# Mutating a nanobody against a putative nucleic acid binding protein

The target is a putative nucleic acid binding protein from Rhodospirillales.

Target sequence: MRLVIDCNIFISAALTPAGTCRLALAEAVKNHEILLSEEILEEYREVANRKKFVAIRDRIHVLIEEVALRATFASAVSSGEIPGISDEDDAVYVIVAVNEGADAIVTGNTRHFTAPSYGSALVVSAREFLDMVGG

Starting nanobody, numbered sequentially along the chain: QVQLVESGGGLVQSGDSLRLSCTASGRSISTFMLGWYRQAPGKRRELVADILFDGSTYYADSVKGRFTISRDNTKDTVYLQMNSLKPEDTAVYYCNADNFRKGLEYWGKGTQVTVSS

Predicted complex (target, then binder):
Amino acid sequence: MRLVIDCNIFISAALTPAGTCRLALAEAVKNHEILLSEEILEEYREVANRKKFVAIRDRIHVLIEEVALRATFASAVSSGEIPGISDEDDAVYVIVAVNEGADAIVTGNTRHFTAPSYGSALVVSAREFLDMVGG
Amino acid sequence: QVQLVESGGGLVQSGDSLRLSCTASGRSISTFMLGWYRQAPGKRRELVADILFDGSTYYADSVKGRFTISRDNTKDTVYLQMNSLKPEDTAVYYCNADNFRKGLEYWGKGTQVTVSS
């Protein structure tokens, strides 16, 4: 699958190393195409550097850099307004997903995305992603 | 705007349990990372436990196995179950709500927990 990954997946994976989000990242890196942009990568790094994450910061960065080494980089330039986005921080994920024809946006916070899909991209949790591909 | 109100603190004996609650008002906290921090006299505020909106949790080593964080998004409430309390757990406990992507962070006023030996 072609995937866009929300930043909260990395935080959850670092907090719970045996958890669903860590398993989803491992599956995505191994068997799928991860779509990224410079704007999304900068957000990953900015969030990882928040003071509250100092205890797990190195772990978050290791996960981010592993994904970035394997990712396909795309443009985050919007060709128009994207209806249904109430949070401008989420807009960059949707723009990349639509521009690149992603199959899914994987997020631990589906309530930020007001639609179940954007173009071809389904908005799914880490568990939903794993169920789709692991059967 | 989010307002956080803690409750459940008090004076207890070593080995006792307490349950702290923190309720948010103003807007839903379902999209926020929630946490408990504590500050003992003369010490820096330290993380006790965090819980993300997907239920992922993190605990400081000093409380792991004794404390449990949980959340109820329908009540906009986060809980800290503190078991096997020790005098070293004596502190003011603060509730925290953080939408770290937006840089929006809110703190409660704190609740005192005192554990006598």

Every structure and binding effect here comes from computational prediction, not measurement.

## Candidate 1: S56R

The nanobody's Ser56, in CDR2, rests against target Ser12. With arginine there, the candidate underperforms in silico and cannot be placed reliably. A long, charged side chain may suit this spot poorly.

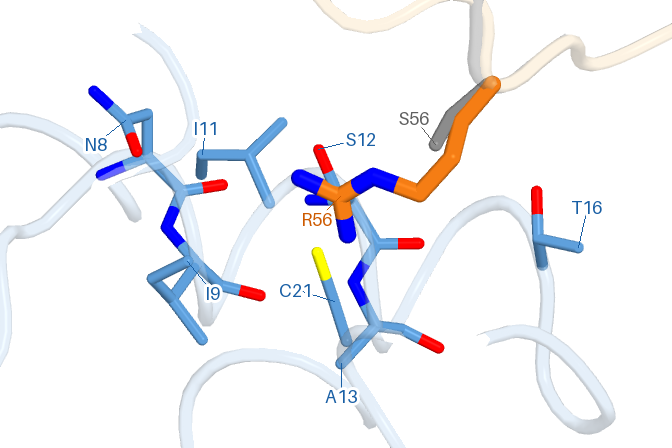
S56R overlaid on the parent's pose near target Ser12 and Thr16, with the old side chain gray, the new one orange and target residues blue. Only one of the repeated predictions is pictured each time, with dashes for its possible hydrogen bonds; the discussion ignores those that don't recur across predictions.

## Candidate 2: F100W

Phe100 in CDR3 lies against target Ile11, Val47 and Phe53, and its backbone hydrogen-bonds to target Arg50. Predicted affinity is about unchanged with tryptophan. The pose is uncertain, and the larger ring offers no evident advantage.

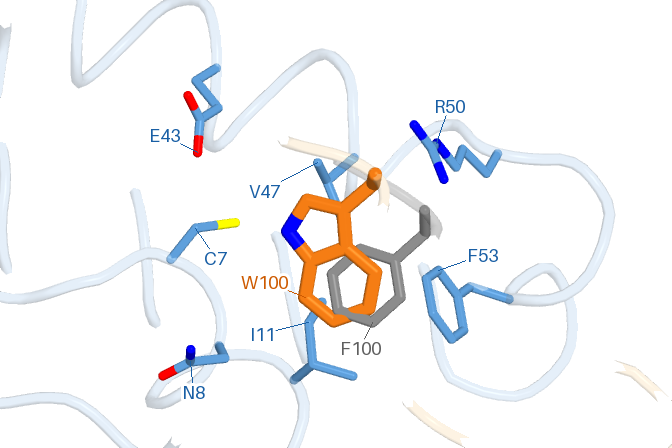
F100W beside target Ile11, Val47 and Phe53.

## Candidate 3: Y58N

Tyr58 in CDR2 covers target Leu15 and Ile56. This candidate performs on a par with the parent sequence. Asparagine still reaches Leu15, suggesting the ring is dispensable here.

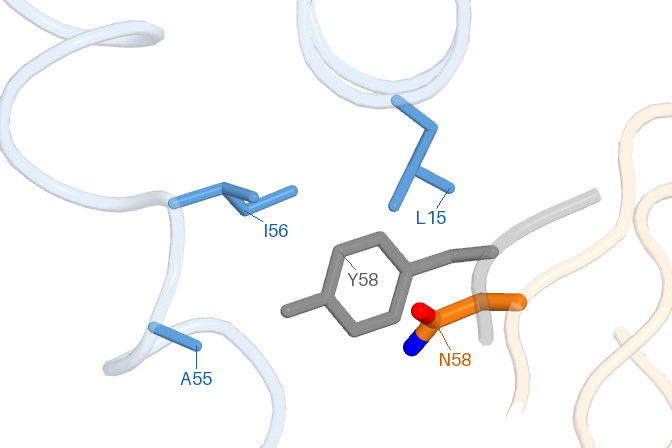
Y58N beside target Leu15 and Ile56.

## Candidate 4: F53K

The nanobody's own Phe53, in CDR2, sits against target Asn8, Gly108 and Asn109. The modelled interface deteriorates, leaving no dependable pose. Flexible lysine probably cannot replace a flat ring against this surface.

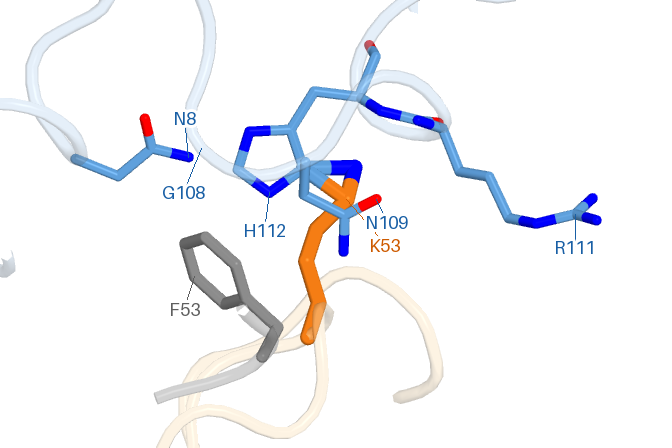
F53K near target Asn8, Gly108 and Asn109.

## Candidate 5: S56H

Histidine replaces the serine that meets target Ser12. Predicted affinity is higher, and this becomes the parent sequence. His56 makes no lasting target contact, so the benefit may be indirect. Nanobody Thr31, Tyr37 and Asn99 gain contacts with target Arg111, Lys52 and His112, respectively, while CDR2 loses contact with target Leu15.

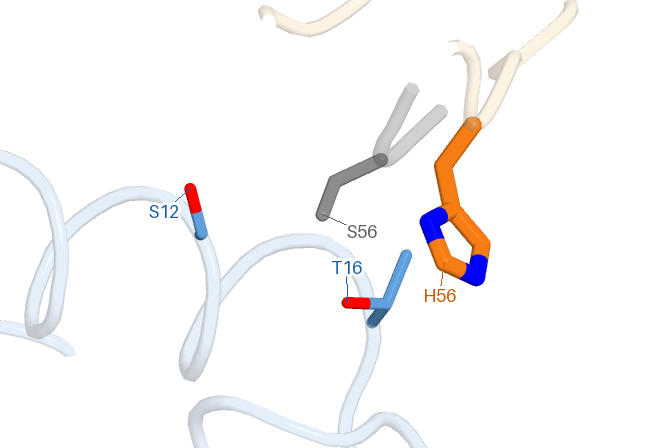
S56H near target Ser12 and Thr16.

## Candidate 6: D98A

Asp98 in CDR3 forms salt bridges with target Arg50 and Lys52. The alanine variant underperforms badly in silico and has no trustworthy pose. The likely cause is losing the carboxylate that pairs with this basic loop.

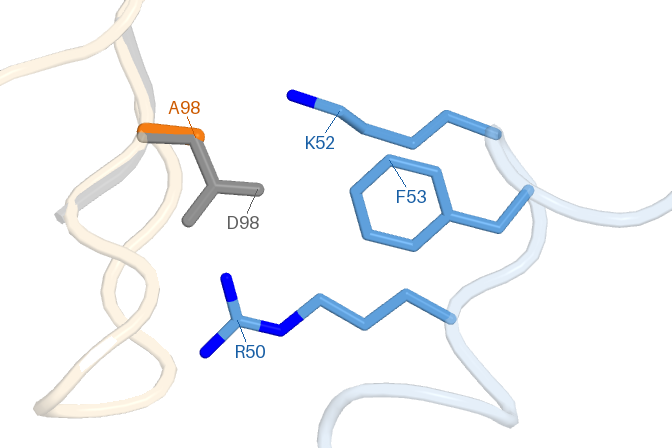
D98A overlaid on the parent's pose by target Arg50 and Lys52.

## Candidate 7: D98Y + R101M

Asp98 pairs with that basic loop, while its CDR3 neighbor Arg101 forms salt bridges with target Asp6, Glu43 and Asp90. Predicted affinity is far lower, and the binding geometry is unresolved. Both mutations remove complementary charges, but losing Asp98 is already costly alone, so Arg101's share is unknown.

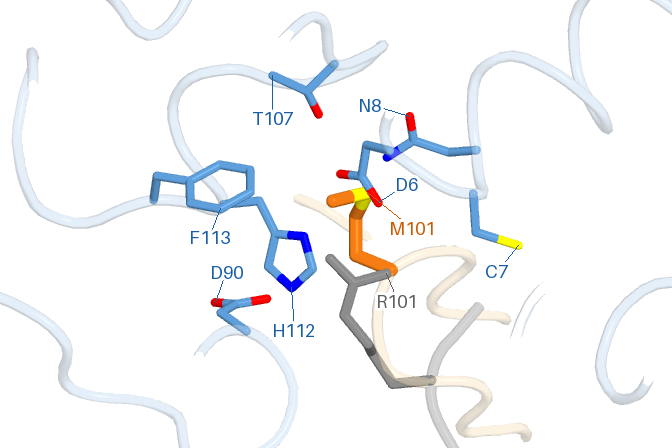
R101M overlaid on the parent's pose near target Asp6, Asp90 and His112.

## Candidate 8: N99D + E105F

In CDR3, Asn99 hydrogen-bonds to target His112, and Glu105 touches target Arg50 and forms a salt bridge with target Lys52. The modelled interface deteriorates sharply, with no reliable placement. Removing an acid from the basic loop could be responsible, as could adding one near the target's acidic residues.

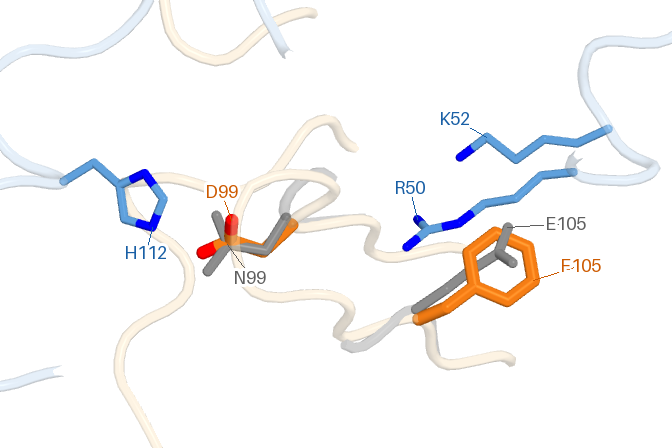
N99D + E105F overlaid on the parent's pose by target Arg50, Lys52 and His112.

## Candidate 9: F53L

Leucine replaces the nanobody ring lying against target Asn8, Gly108 and Asn109. Predicted affinity is much lower, and the pose is doubtful. Together with the lysine result, this suggests that aromatic shape matters and hydrophobicity alone is insufficient.

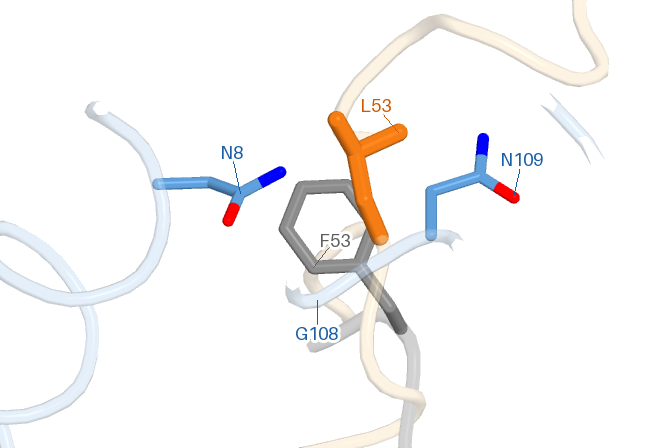
F53L near target Asn8, Gly108 and Asn109.

## Candidate 10: L104N

Leu104 in CDR3 only grazes target Asp87 and Asp89. The candidate outperforms its parent in silico and replaces it. Asn104 merely brushes target Arg50, while nanobody Asn96 and Asp98 gain packing against target Lys52 and Arg50. Asn99 trades its hydrogen bond to target His112 for packing. These small shifts do not clearly explain the gain.

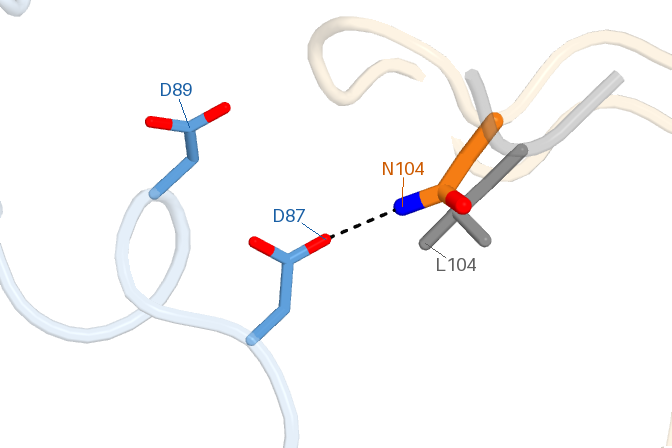
L104N near target Asp87 and Asp89.

## Candidate 11: F53Y + N99Y

Nanobody Phe53 still contacts target Asn8, Gly108 and Asn109, and Asn99 leans on target His112. The modelled interface improves, and both mutations are kept. Tyr53 preserves the ring's contacts, while Tyr99 lies against His112 and hydrogen-bonds to target Asp90. Nanobody Thr31 and Arg101 also gain hydrogen bonds to His112. Tyrosine's polar tip plausibly suits these surroundings, but neither mutation can be credited separately.

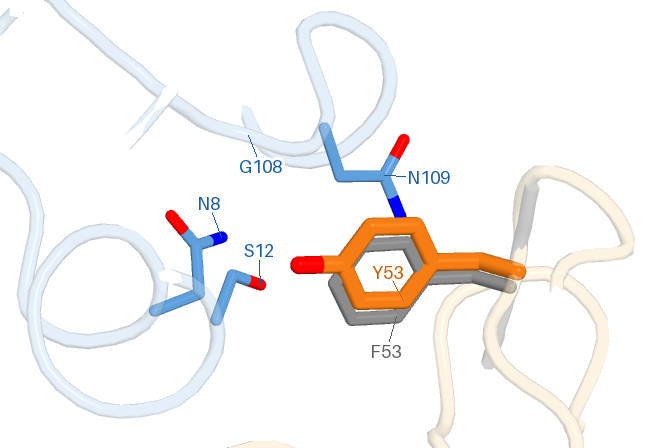
F53Y beside target Asn8, Ser12, Gly108 and Asn109.

## Candidate 12: N96D + G103Q

In CDR3, Asn96 hydrogen-bonds to target Lys52, and Gly103 skims target Glu46 and Arg50. Predicted affinity is lower, even though Asp96 forms a salt bridge with Lys52. Gln103 hardly reaches the target. The lysine may already have enough acidic partners, or the loop may need glycine's flexibility.

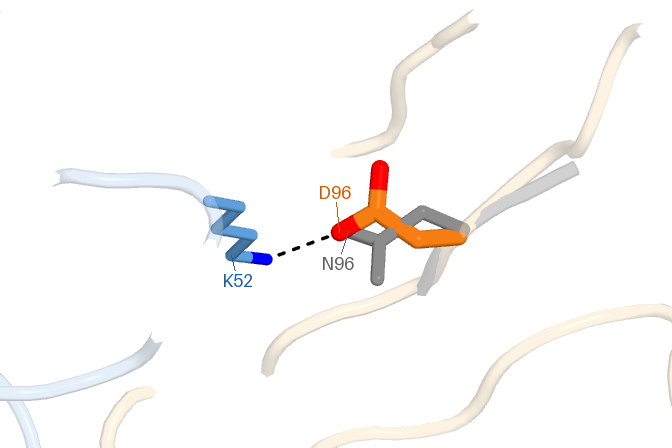
N96D beside target Lys52.

## Candidate 13: Y58N + G103R

Tyr58 now touches target Leu15 and hydrogen-bonds to target Thr16, while Gly103 remains at the margin. This pair underperforms in silico. Asn58 loses steady contact, Arg103 adds little, and nanobody Thr31 loses its bond to target His112. Y58N was neutral earlier, which casts suspicion on replacing the glycine, although Tyr58's contacts have changed since then.

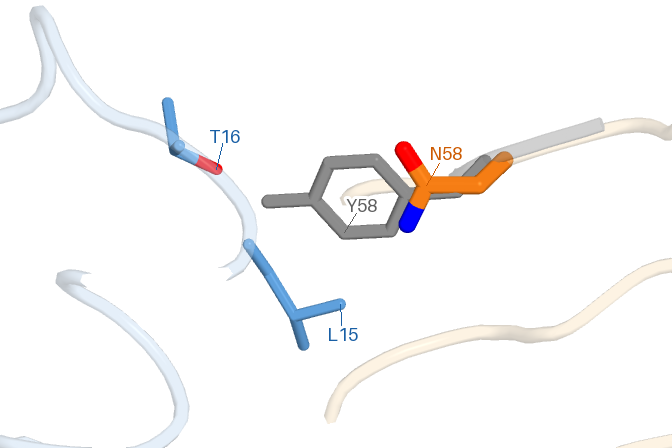
Y58N near target Leu15 and Thr16.

## Candidate 14: N104L

In the current parent sequence, Asn104 hydrogen-bonds to target Asp89. Restoring leucine leaves predicted affinity essentially level, with packing against Asp89 replacing the bond. Asparagine's earlier advantage apparently depends on context, but it stays.

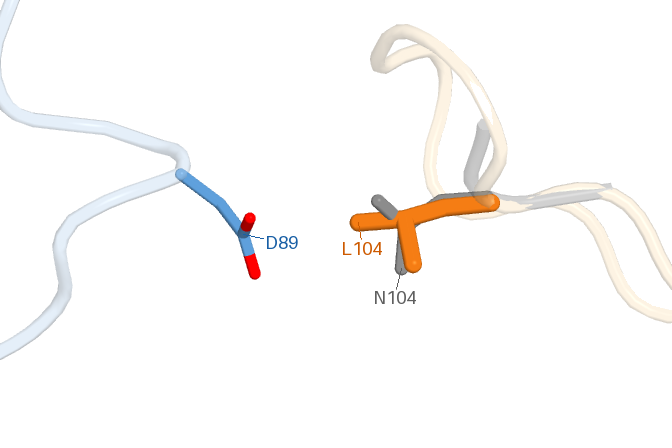
N104L beside target Asp89.

## Candidate 15: F100G

Phe100 is nestled among target Cys7, Asn8, Ile11, Val47 and Phe53. The glycine variant outperforms in silico and becomes the parent sequence. Gly100 makes only glancing contact, but nanobody Met33 and Tyr53 now reach target Ile11, and Tyr53 gains a backbone hydrogen bond to target Asn109. Tyr58 loses its bond to target Thr16. Removing the ring may let neighboring residues settle in, which would also fit tryptophan bringing no gain.

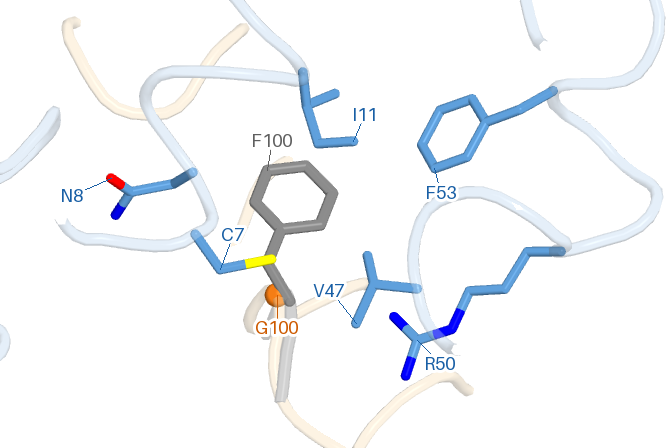
F100G near target Cys7, Ile11, Val47 and Phe53.

## Candidate 16: Y58K

Tyr58 rests on target Leu15. With lysine, the modelled interface holds about steady, so the parent is retained. Lys58 lies along Leu15 and hydrogen-bonds to its backbone, perhaps offset by nanobody Met33 and Lys102 losing packing against target Ile11 and Glu42.

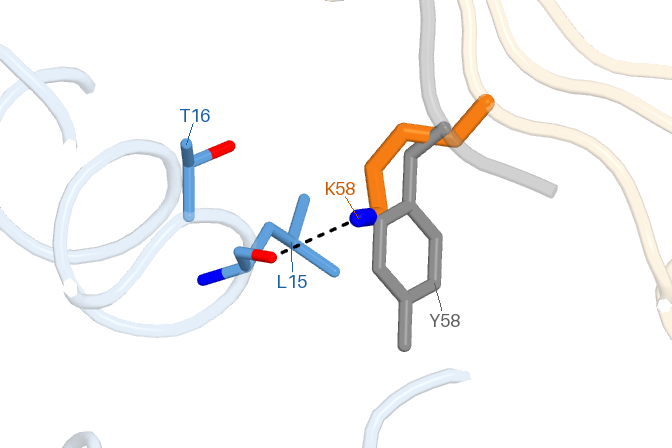
Y58K near target Leu15 and Thr16.

## Candidate 17: Y58K + N104L

These mutations replace Tyr58, against target Leu15, and Asn104, bonded to target Asp89. Again, predicted affinity scarcely moves. Lys58 only grazes Leu15 here, and Leu104 sits against Asp89. Both positions seem tolerant, as the single mutations suggest.

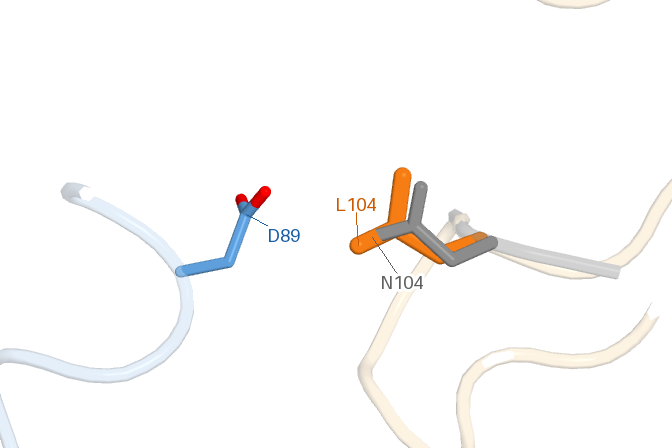
N104L from this pair, beside target Asp89.

## Candidate 18: D50M + Y58K

Asp50 in CDR2 is marginally in contact with target Leu15, where Tyr58 also rests. The modelled interface improves, and both mutations are adopted. Met50 now lies against Leu15, Lys58 touches it and bonds to its backbone, and nanobody Leu52 loses contact with it. Since Y58K alone is neutral on the same parent, D50M appears to make the difference, at least alongside lysine. Methionine is probably a better neighbor for leucine than a charged carboxylate is.

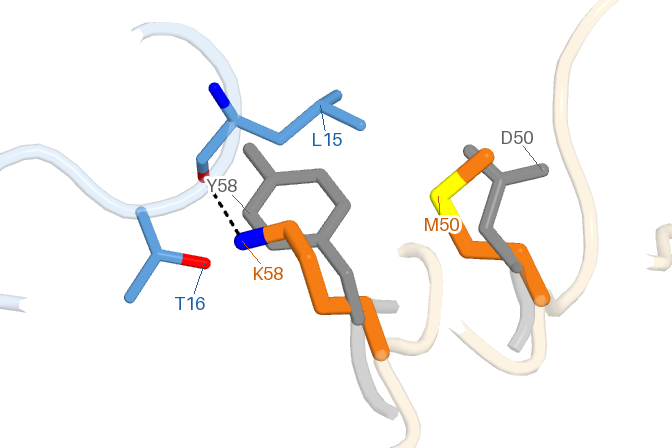
D50M + Y58K near target Leu15 and Thr16.

## The resulting design

The best design overall carries D50M + F53Y + S56H + Y58K + N99Y + F100G + L104N. It far outperforms the starting nanobody in silico, and its interface is modelled with confidence.

Final sequence: QVQLVESGGGLVQSGDSLRLSCTASGRSISTFMLGWYRQAPGKRRELVAMILYDGHTKYADSVKGRFTISRDNTKDTVYLQMNSLKPEDTAVYYCNADYGRKGNEYWGKGTQVTVSS

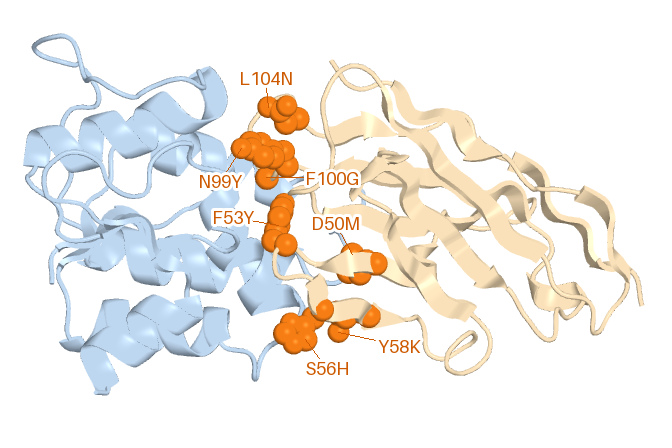
The final complex, with the target pale blue, the nanobody pale orange and the mutated side chains as orange spheres.

## What this target wants from a binder

The predictions favor a CDR3 with complementary charges. Nanobody Asp98 and Glu105 pair with target Arg50 and Lys52, with the clearest evidence for Asp98. Nanobody Arg101 pairs with target Asp6 and Asp90, and Lys102 with target Glu42 and Glu46, though neither is tested alone.

They also favor an aromatic ring at nanobody position 53, near target Asn8 and Asn109, and a hydrophobic side chain at 50, against target Leu15. Histidine at 56 and glycine at 100 seem to help indirectly. Tyr99, against target His112, is supported only together with Tyr53. Nanobody positions 58 and 104 tolerate the alternatives tried in most backgrounds.

On these predictions, avoid stripping CDR3's charges, putting lysine or leucine at 53, or putting arginine at 56. Be cautious about replacing Gly103, since both candidates that do so underperform in silico, although each carries another mutation.